# Supplementary Note: Side-Chain Edits in a Minibinder Against a DUF4303 Domain-Containing Protein

The target is a DUF4303 domain-containing protein from unclassified Lysinibacillus.

Target sequence: MQKAQASFDYIKLEAAIVLEMEQALQTYRAMYDDLYIVALDCSSDLWSIGLMANTKTYLAEQADKDAEDYWYYKYCEEEWCIFATFDKLSAEMHQYMKKLHDTTDDTEHFEQHRATIIATCKKALCQLIASPFYQAYTDILLTFNVREYLEQEERIAIFERLNGAVRAQEYAEHIEEFV

Starting binder, 77 residues: MTEEQKEAIRQTEEQISMIESLIPQLNEMQAEYIRKIVNQFKSALKEDLSLKFLEAVLREAKYYNKLATYLARKAAQ

The two are predicted to dock like this:
Amino acid sequence: MQKAQASFDYIKLEAAIVLEMEQALQTYRAMYDDLYIVALDCSSDLWSIGLMANTKTYLAEQADKDAEDYWYYKYCEEEWCIFATFDKLSAEMHQYMKKLHDTTDDTEHFEQHRATIIATCKKALCQLIASPFYQAYTDILLTFNVREYLEQEERIAIFERLNGAVRAQEYAEHIEEFV
Amino acid sequence: MTEEQKEAIRQTEEQISMIESLIPQLNEMQAEYIRKIVNQFKSALKEDLSLKFLEAVLREAKYYNKLATYLARKAAQ
């Protein structure tokens, strides 16, 4: 078996995520000067990776600040106005998923791969926020989600790591309203 | 090809057809996003695929059908 080794290049993925996120931030901030939140988004079976994002104007169109469902619209990615795929990265991810399913019946291997993908995404975003590039974008909330997979506590921990404890308080208080 | 593989393909193609029927109801950015996803599913189905991979593709297609259905319903409001 190559068995064991035809392994996925997580280091290459990490670097590519940073690049895709940089390009996306530049693109969408130029299009929308009121961009307030951006999420790196990955499907639960690792079919696709991409971005969801929202603007203050679109949020205001969906709900007043006093509305009972305001926090749902603020933080639920599916309610946002910007949806994009990272096509090349998605293709690489599902090609490896095909290889895994063709060569192993062991769910532990896929679970480990998914855990490593999640760690790689988090590491990439941590590198992004520490970079000189990101200093022009610190007004934007940044997060990461794997749809229908990550637990609430993990989503809160990710948000806090990327945005700081103060900005994470609102997210954590309202998470049951938008998950 | 086994009968289970044929059935997974049929169900995935059914999901894709349903998603495609919803695209005209989406705004331009959502429609472009969903169309790219549909094209990835169609491309994947042109290969010889193991049952395990087909089952994963079907789960993903079902997720995107739920998403497209929700987006279309929201647009109707």

All structures and effects described here were computed from models and interface scores; none was measured by experiment.

## The surface around target Trp47

The first mutant carried Phe53Tyr, compared with the starting design as the running best. Phe53, on binder helix 3, packed against target Trp47, Met97, Lys98 and His101. Predicted affinity was essentially unchanged, and Phe53 was kept. In the model, Tyr53 gained a hydrogen bond to target His94 and still lay against Met97 and Lys98, but it gave up its contacts with Trp47 and His101. The new polar contact probably offset the lost packing.

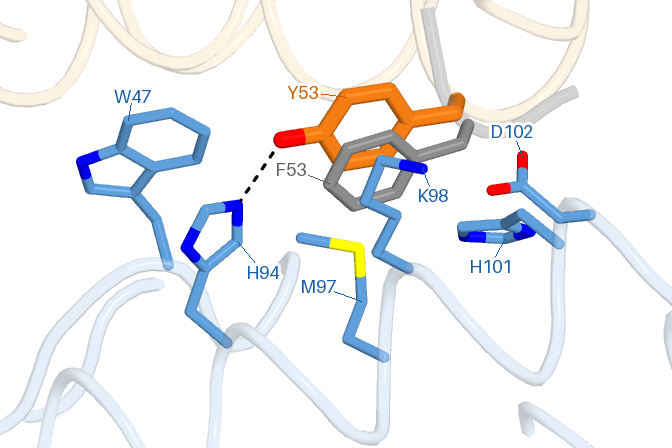
Close-up of Phe53Tyr, with the old side chain in gray, the new one in orange and target residues including Trp47, His94, Met97, Lys98 and His101 in blue. Throughout, dashed lines are the polar contacts of just the one model drawn; the discussion ignores those that don't recur across predictions.

The next mutant combined Phe41Leu/Lys74Arg. Phe41, on helix 2, packed on target Trp47. Lys74, near the end of helix 3, formed a salt bridge with target Glu79 and a hydrogen bond to that residue's backbone. Predicted affinity was lower than that of the running best, so neither edit was carried forward. Leu41 still touched Trp47, and Arg74 kept the salt bridge but not the backbone hydrogen bond. Leucine's smaller side chain may have covered the tryptophan less well, but the pair does not show which edit caused the loss.

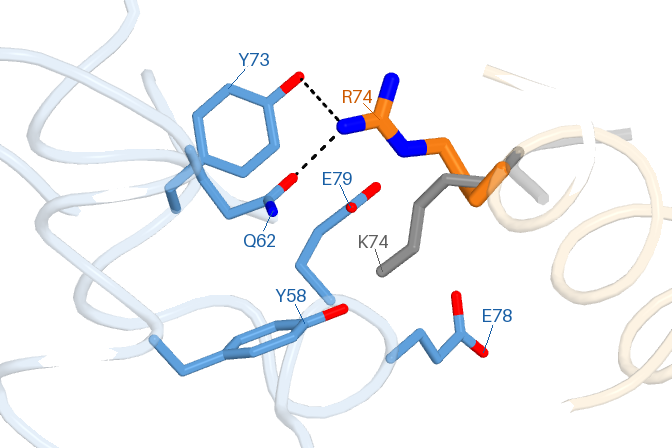
Close-up of Lys74Arg near target residues Tyr58, Gln62, Tyr73, Glu78 and Glu79.

Position 41 was then edited alone, as Phe41Met, with Phe41 again starting from its packing on target Trp47. The mutant was predicted to bind about as well as the running best, which kept its phenylalanine. Met41 packed on the same tryptophan. Its long, flexible, nonpolar side chain probably made up for the missing aromatic ring.

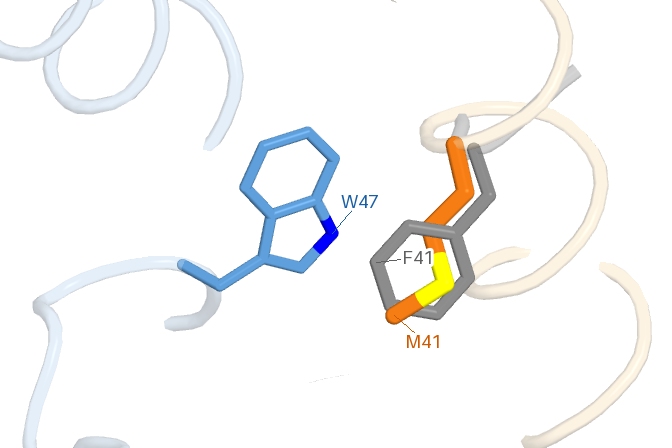
Close-up of Phe41Met beside target Trp47.

## Helix 2 against the target's strands

Gln30Her sits on helix 2 near the target's strands, and the next mutant carried Gln30His. The glutamine had made only marginal contact with target Trp80. The edit brought a predicted gain in affinity, and the His30 design became the running best. His30 formed a hydrogen bond to the backbone of Trp80 and packed on Cys81 and Phe83, while binder Tyr33 picked up a hydrogen bond to target Arg147. The likely reason is that histidine offered both a polar group and an aromatic ring where glutamine had done little.

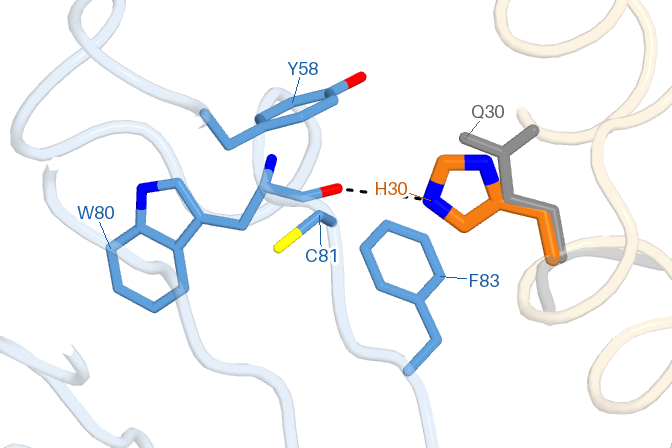
Close-up of Gln30His near target residues Tyr58, Trp80, Cys81 and Phe83.

Tyr33His followed, one helical turn along from position 30. Tyr33 packed on target Phe83, Ala84 and Thr85 and hydrogen-bonded to Arg147. The result was a large predicted loss, and Tyr33 stayed in the running best. His33 kept Phe83 and Ala84 but lost Thr85 and the bond to Arg147. Elsewhere, binder Gln40 lost its packing on Trp47 and His94, although Glu60 gained a salt bridge with Arg147. Histidine is smaller than tyrosine, and probably could not fill the same space.

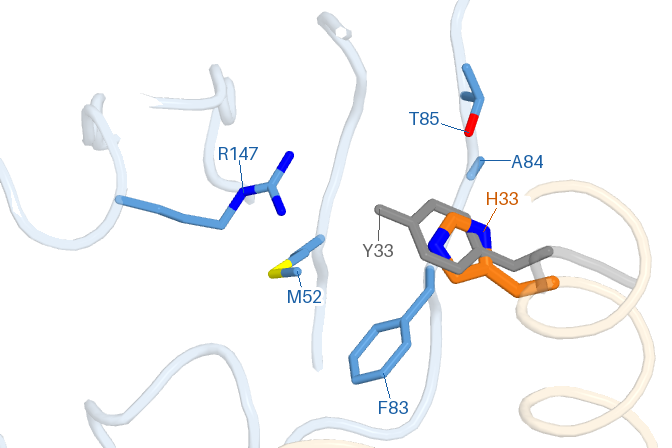
Close-up of Tyr33His near target residues Met52, Phe83, Ala84, Thr85 and Arg147.

## The connecting loop and its flanking helices

The next mutant joined Gln40Met/Phe53Tyr. Gln40, on helix 2, packed on target Trp47 and His94; Phe53 packed on Trp47, Met97, Lys98 and His101. Predicted affinity held level with the running best, which was retained unaltered. Met40 kept Trp47 but not His94, while Tyr53 again hydrogen-bonded to His94 and packed on His94, Met97 and Lys98. Contacts were exchanged rather than clearly added, which fits a flat result, though the separate effects of the two edits remain unknown.

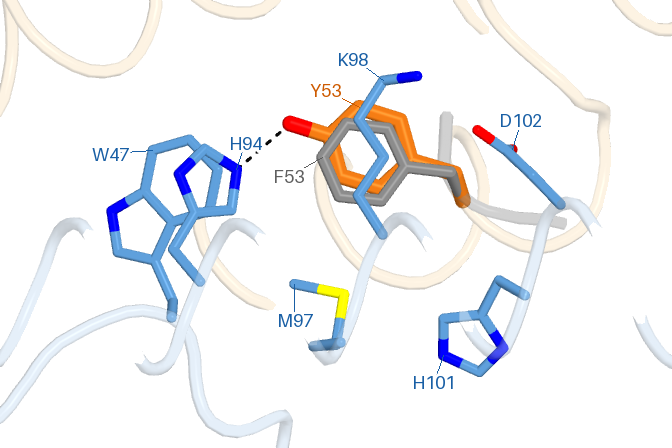
Close-up of Phe53Tyr near target residues Trp47, His94, Met97, Lys98, His101 and Asp102.

In the loop between helices 2 and 3, Leu49Val was tried. Leu49 had only a weak contact with target Lys98. No real change in affinity was predicted, and Leu49 remained. Val49 packed more firmly on Lys98, while binder His30 lost its packing on Cys81. Both residues are nonpolar and similar in size, so a small effect is unsurprising.

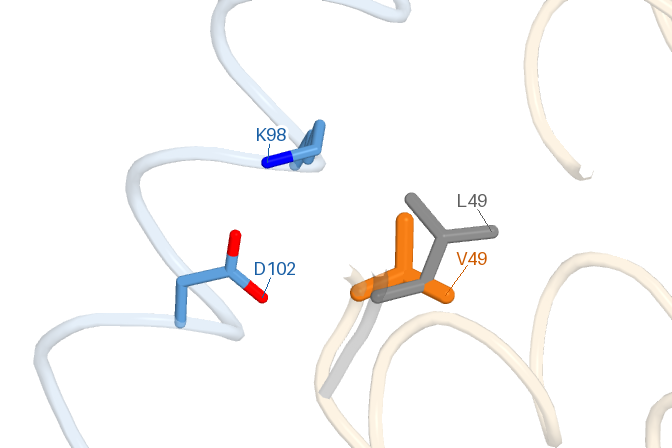
Close-up of Leu49Val near target residues Lys98 and Asp102.

Ala56Arg placed a long, charged side chain on helix 3, where Ala56 had packed only on target Asp45. The mutant matched the running best in predicted affinity without surpassing it, and the alanine was kept. Arg56 formed a salt bridge with Asp45 and a hydrogen bond to His101, and also reached Met97 and Phe110; His30 lost its packing on Cys81. So many new contacts would suggest a gain, and the contacts do not explain why none appeared.

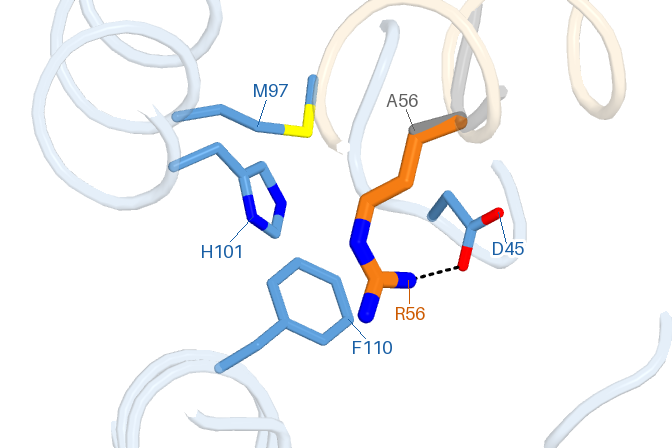
Close-up of Ala56Arg near target residues Asp45, Met97, His101 and Phe110.

## Helix 3, from Asp45 to the acidic pair

Two helix 3 residues changed together in Tyr64Gln/Leu71Tyr. Tyr64 hydrogen-bonded to target Ser48 and Arg147 and packed on Arg147; Leu71 packed on target Phe83. The predicted loss was large, and both original residues stayed. Gln64 scarcely reached Arg147. Tyr71 still packed on Phe83 and added a hydrogen bond to the backbone of Glu78. Binder Tyr33 lost its bond to Arg147, and Glu60 lost its bond to Ser43 while gaining a salt bridge with Arg147. The loss of tyrosine's aromatic surface at position 64 may have contributed, but the bulkier residue at 71 cannot be ruled out.

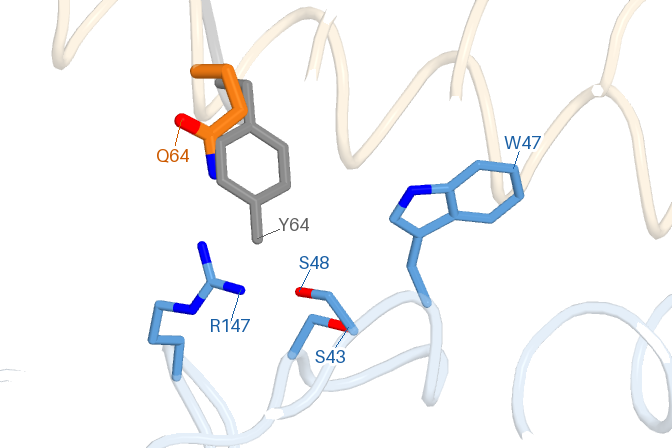
Close-up of Tyr64Gln near target residues Ser43, Trp47, Ser48 and Arg147.

Another pair, Tyr33Ile/Arg59Tyr, spanned both helices. Tyr33 packed on target Phe83, Ala84 and Thr85 and hydrogen-bonded to Arg147, while Arg59 made a salt bridge with Asp45. Predicted affinity was far lower than for the running best, which kept both residues. The modelled placement of this mutant was too uncertain to read new contacts from. Isoleucine cannot replace tyrosine's hydrogen bond, and tyrosine cannot replace arginine's charge, so either edit might have contributed.

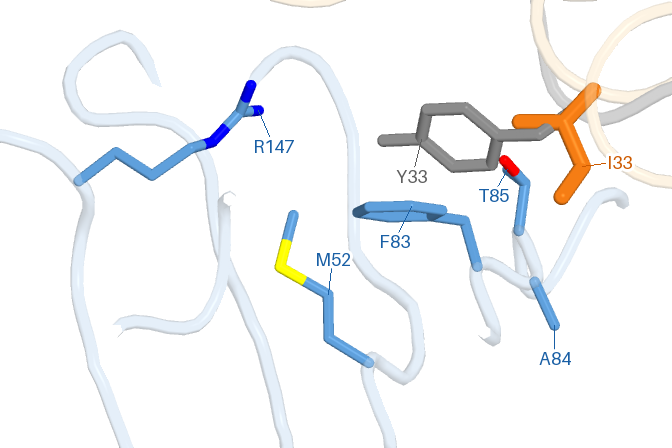
Close-up of Tyr33Ile near target residues Met52, Phe83, Ala84, Thr85 and Arg147.

Ala56Leu/Tyr70Arg came next. Ala56 packed on target Asp45, and Tyr70 packed on and hydrogen-bonded to target Glu79. This mutant showed a predicted gain, and both edits entered the running best alongside His30. Leu56 still packed on Asp45. Arg70 formed salt bridges with both Glu78 and Glu79 and packed on Glu78, while binder Ser50 gained a hydrogen bond to the backbone of His101. A positive charge beside two glutamates is a plausible source of the gain, but the pair leaves the share of each edit open.

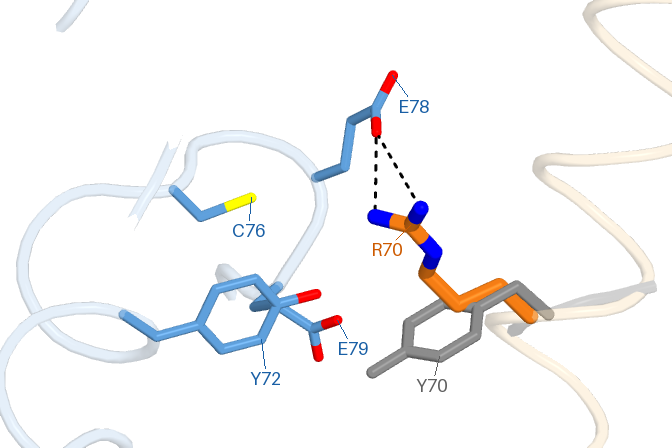
Close-up of Tyr70Arg near target residues Tyr72, Cys76, Glu78 and Glu79.

## Trp47 and the acidic pair together

With Leu56 and Arg70 in place, the next mutant carried Ala44Met/Arg59His. Ala44, on helix 2, packed on target Trp47, and Arg59 held a salt bridge with Asp45. Predicted affinity did not move appreciably, and neither edit was adopted. Met44 packed on both Trp47 and His94, and His59 replaced the salt bridge with a hydrogen bond to Asp45. Ser50 lost its bond to the His101 backbone. Extra nonpolar surface at 44 may have balanced a weaker polar contact at 59, though this cannot be separated here.

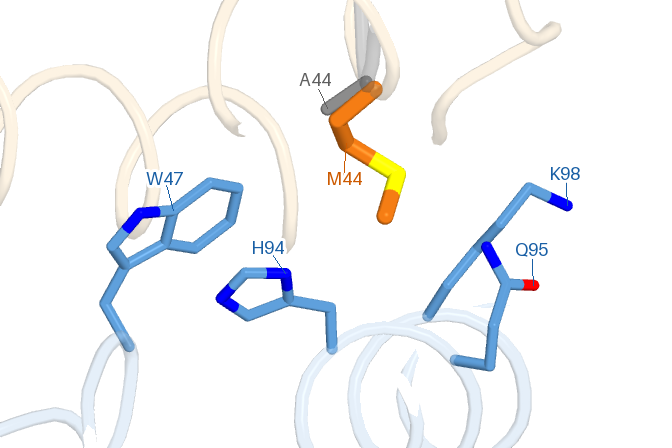
Close-up of Ala44Met near target residues Trp47, His94, Gln95 and Lys98.

Gln40Ala/Arg70Tyr trimmed one side chain and restored an earlier one. Gln40 hydrogen-bonded to target Trp47 and packed on Trp47 and His94; Arg70 packed on Glu78 and made salt bridges with Glu78 and Glu79. The outcome was a predicted tie with the running best, which kept Gln40 and Arg70. Ala40 still touched Trp47, and Tyr70 returned to packing on and hydrogen-bonding with Glu79. Lys74 gained a hydrogen bond to the Glu79 backbone, but several contacts elsewhere were lost. Tyrosine's polar contact may have partly stood in for arginine's charge, so the tie weakens any claim that Arg70 alone produced the earlier gain.

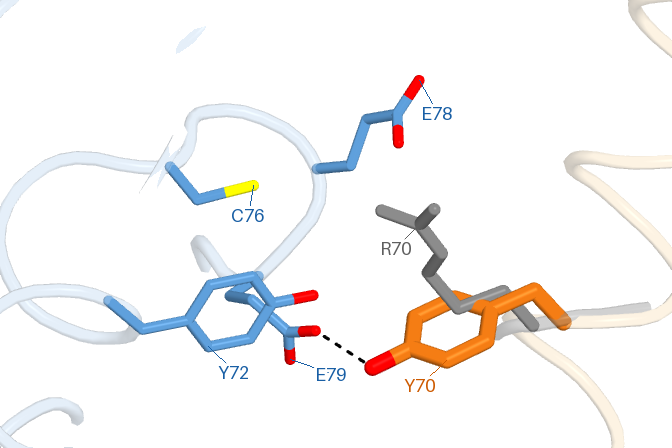
Close-up of Arg70Tyr near target residues Tyr72, Cys76, Glu78 and Glu79.

Position 70 was also edited alone, as Arg70Lys, starting from the same arginine contacts with target Glu78 and Glu79. Predicted affinity was on a par with the running best, and arginine was retained. Lys70 kept salt bridges with both glutamates and added a hydrogen bond to Tyr72, though it no longer packed on Glu78. The preserved positive charge probably explains the similar result.

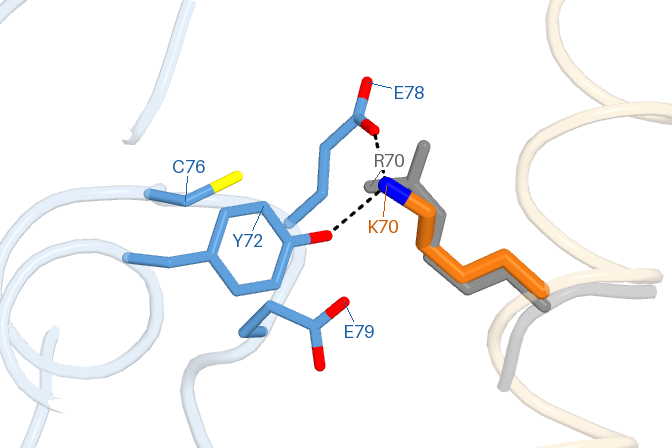
Close-up of Arg70Lys near target residues Tyr72, Cys76, Glu78 and Glu79.

## Helix 2 and the Glu60 contact

Tyr33Leu/Glu60Arg touched two well-connected positions. Tyr33 packed on target Phe83, Ala84 and Thr85 and hydrogen-bonded to Arg147. Glu60, on helix 3, hydrogen-bonded to Ser43 and to the backbone of Asp45 and Trp47, despite lying near the like charge of Asp45. A large predicted loss followed, and both residues stayed in the running best. The model gave no dependable position for either new side chain. Leucine lacks tyrosine's hydrogen-bonding group and the edit at 60 reversed a charge, so both are suspects.

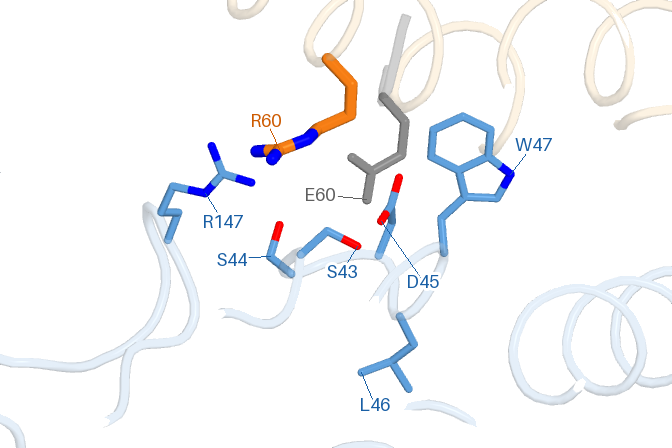
Close-up of Glu60Arg near target residues Ser43, Ser44, Asp45, Leu46, Trp47 and Arg147.

Ile34Phe changed a helix 2 residue that had no lasting contact with the target. Predicted affinity was again level with the running best, and Ile34 remained. Phe34 did not reach the target either, although Gln40 lost its packing on Trp47, and Arg70 and Lys74 lost theirs on Glu78 and Tyr58. The lack of direct contact at position 34 probably accounts for the small effect.

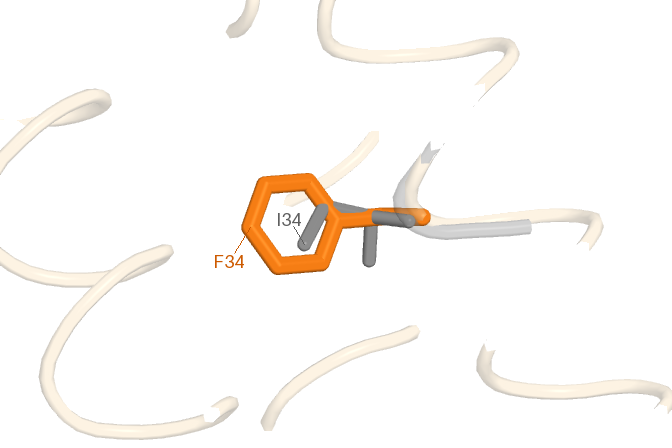
Close-up of Ile34Phe, with no target residue close enough to be drawn.

Met29Gln altered a helix 2 residue that packed on target Ile82. The mutant was predicted to be equivalent to the running best, and Met29 was kept. Gln29 packed on Ile82 and Phe83 and hydrogen-bonded to the backbone of Phe83. This polar contact probably compensated for methionine's greater nonpolar character.

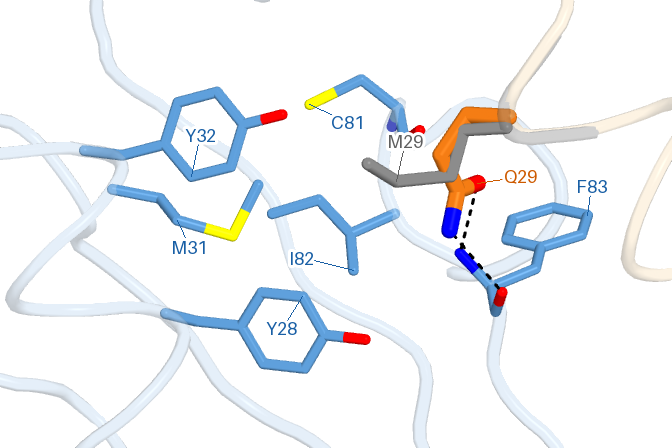
Close-up of Met29Gln near target residues Tyr28, Met31, Tyr32, Cys81, Ile82 and Phe83.

## The complete interface

The overall best design was therefore the one carrying Gln30His, Ala56Leu and Tyr70Arg, with higher predicted affinity than the starting design.

Final binder: MTEEQKEAIRQTEEQISMIESLIPQLNEMHAEYIRKIVNQFKSALKEDLSLKFLELVLREAKYYNKLATRLARKAAQ

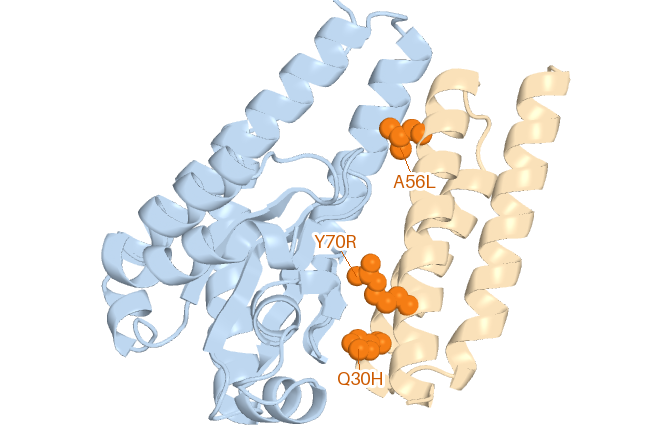
The whole final complex, with the target in pale blue, the binder in pale orange and the side chains that differ from the start as orange spheres.

## What this target wants from a binder

The predictions favor an aromatic residue with a hydrogen-bonding group at binder position 33, where tyrosine meets target Phe83, Ala84, Thr85 and Arg147. Histidine alone brought a large predicted loss, and isoleucine and leucine did so in pairs. Nearby, His30 is favored over glutamine, the clearest single-edit gain, for its polar and ring contacts with Trp80, Cys81 and Phe83.

Target Trp47 calls for nonpolar cover. At position 41, phenylalanine and methionine were predicted to serve equally; leucine is less certain, having failed only alongside Lys74Arg. Position 53 accepted phenylalanine or tyrosine. Position 40 tolerated methionine and alanine in pairs, so its glutamine does not appear essential.

Facing Glu78 and Glu79, a positive side chain at position 70 is a sensible choice, with arginine and lysine predicted to be equivalent. Tyrosine also held level when paired with Gln40Ala, so the advantage of charge is unproven. Leu56 shares that doubt, since it was never tested apart from Arg70.

Caution is advisable at Tyr64, Leu71, Arg59 and Glu60, which were involved in paired edits with large predicted losses. Arg59His was tolerated beside Ala44Met, so polar contact with Asp45 may suffice there. Positions 29, 34 and 49 appear permissive to the changes tried. Above all, the predictions advise against giving up Tyr33, and against assuming that more contacts mean tighter binding: Ala56Arg added many without a predicted gain.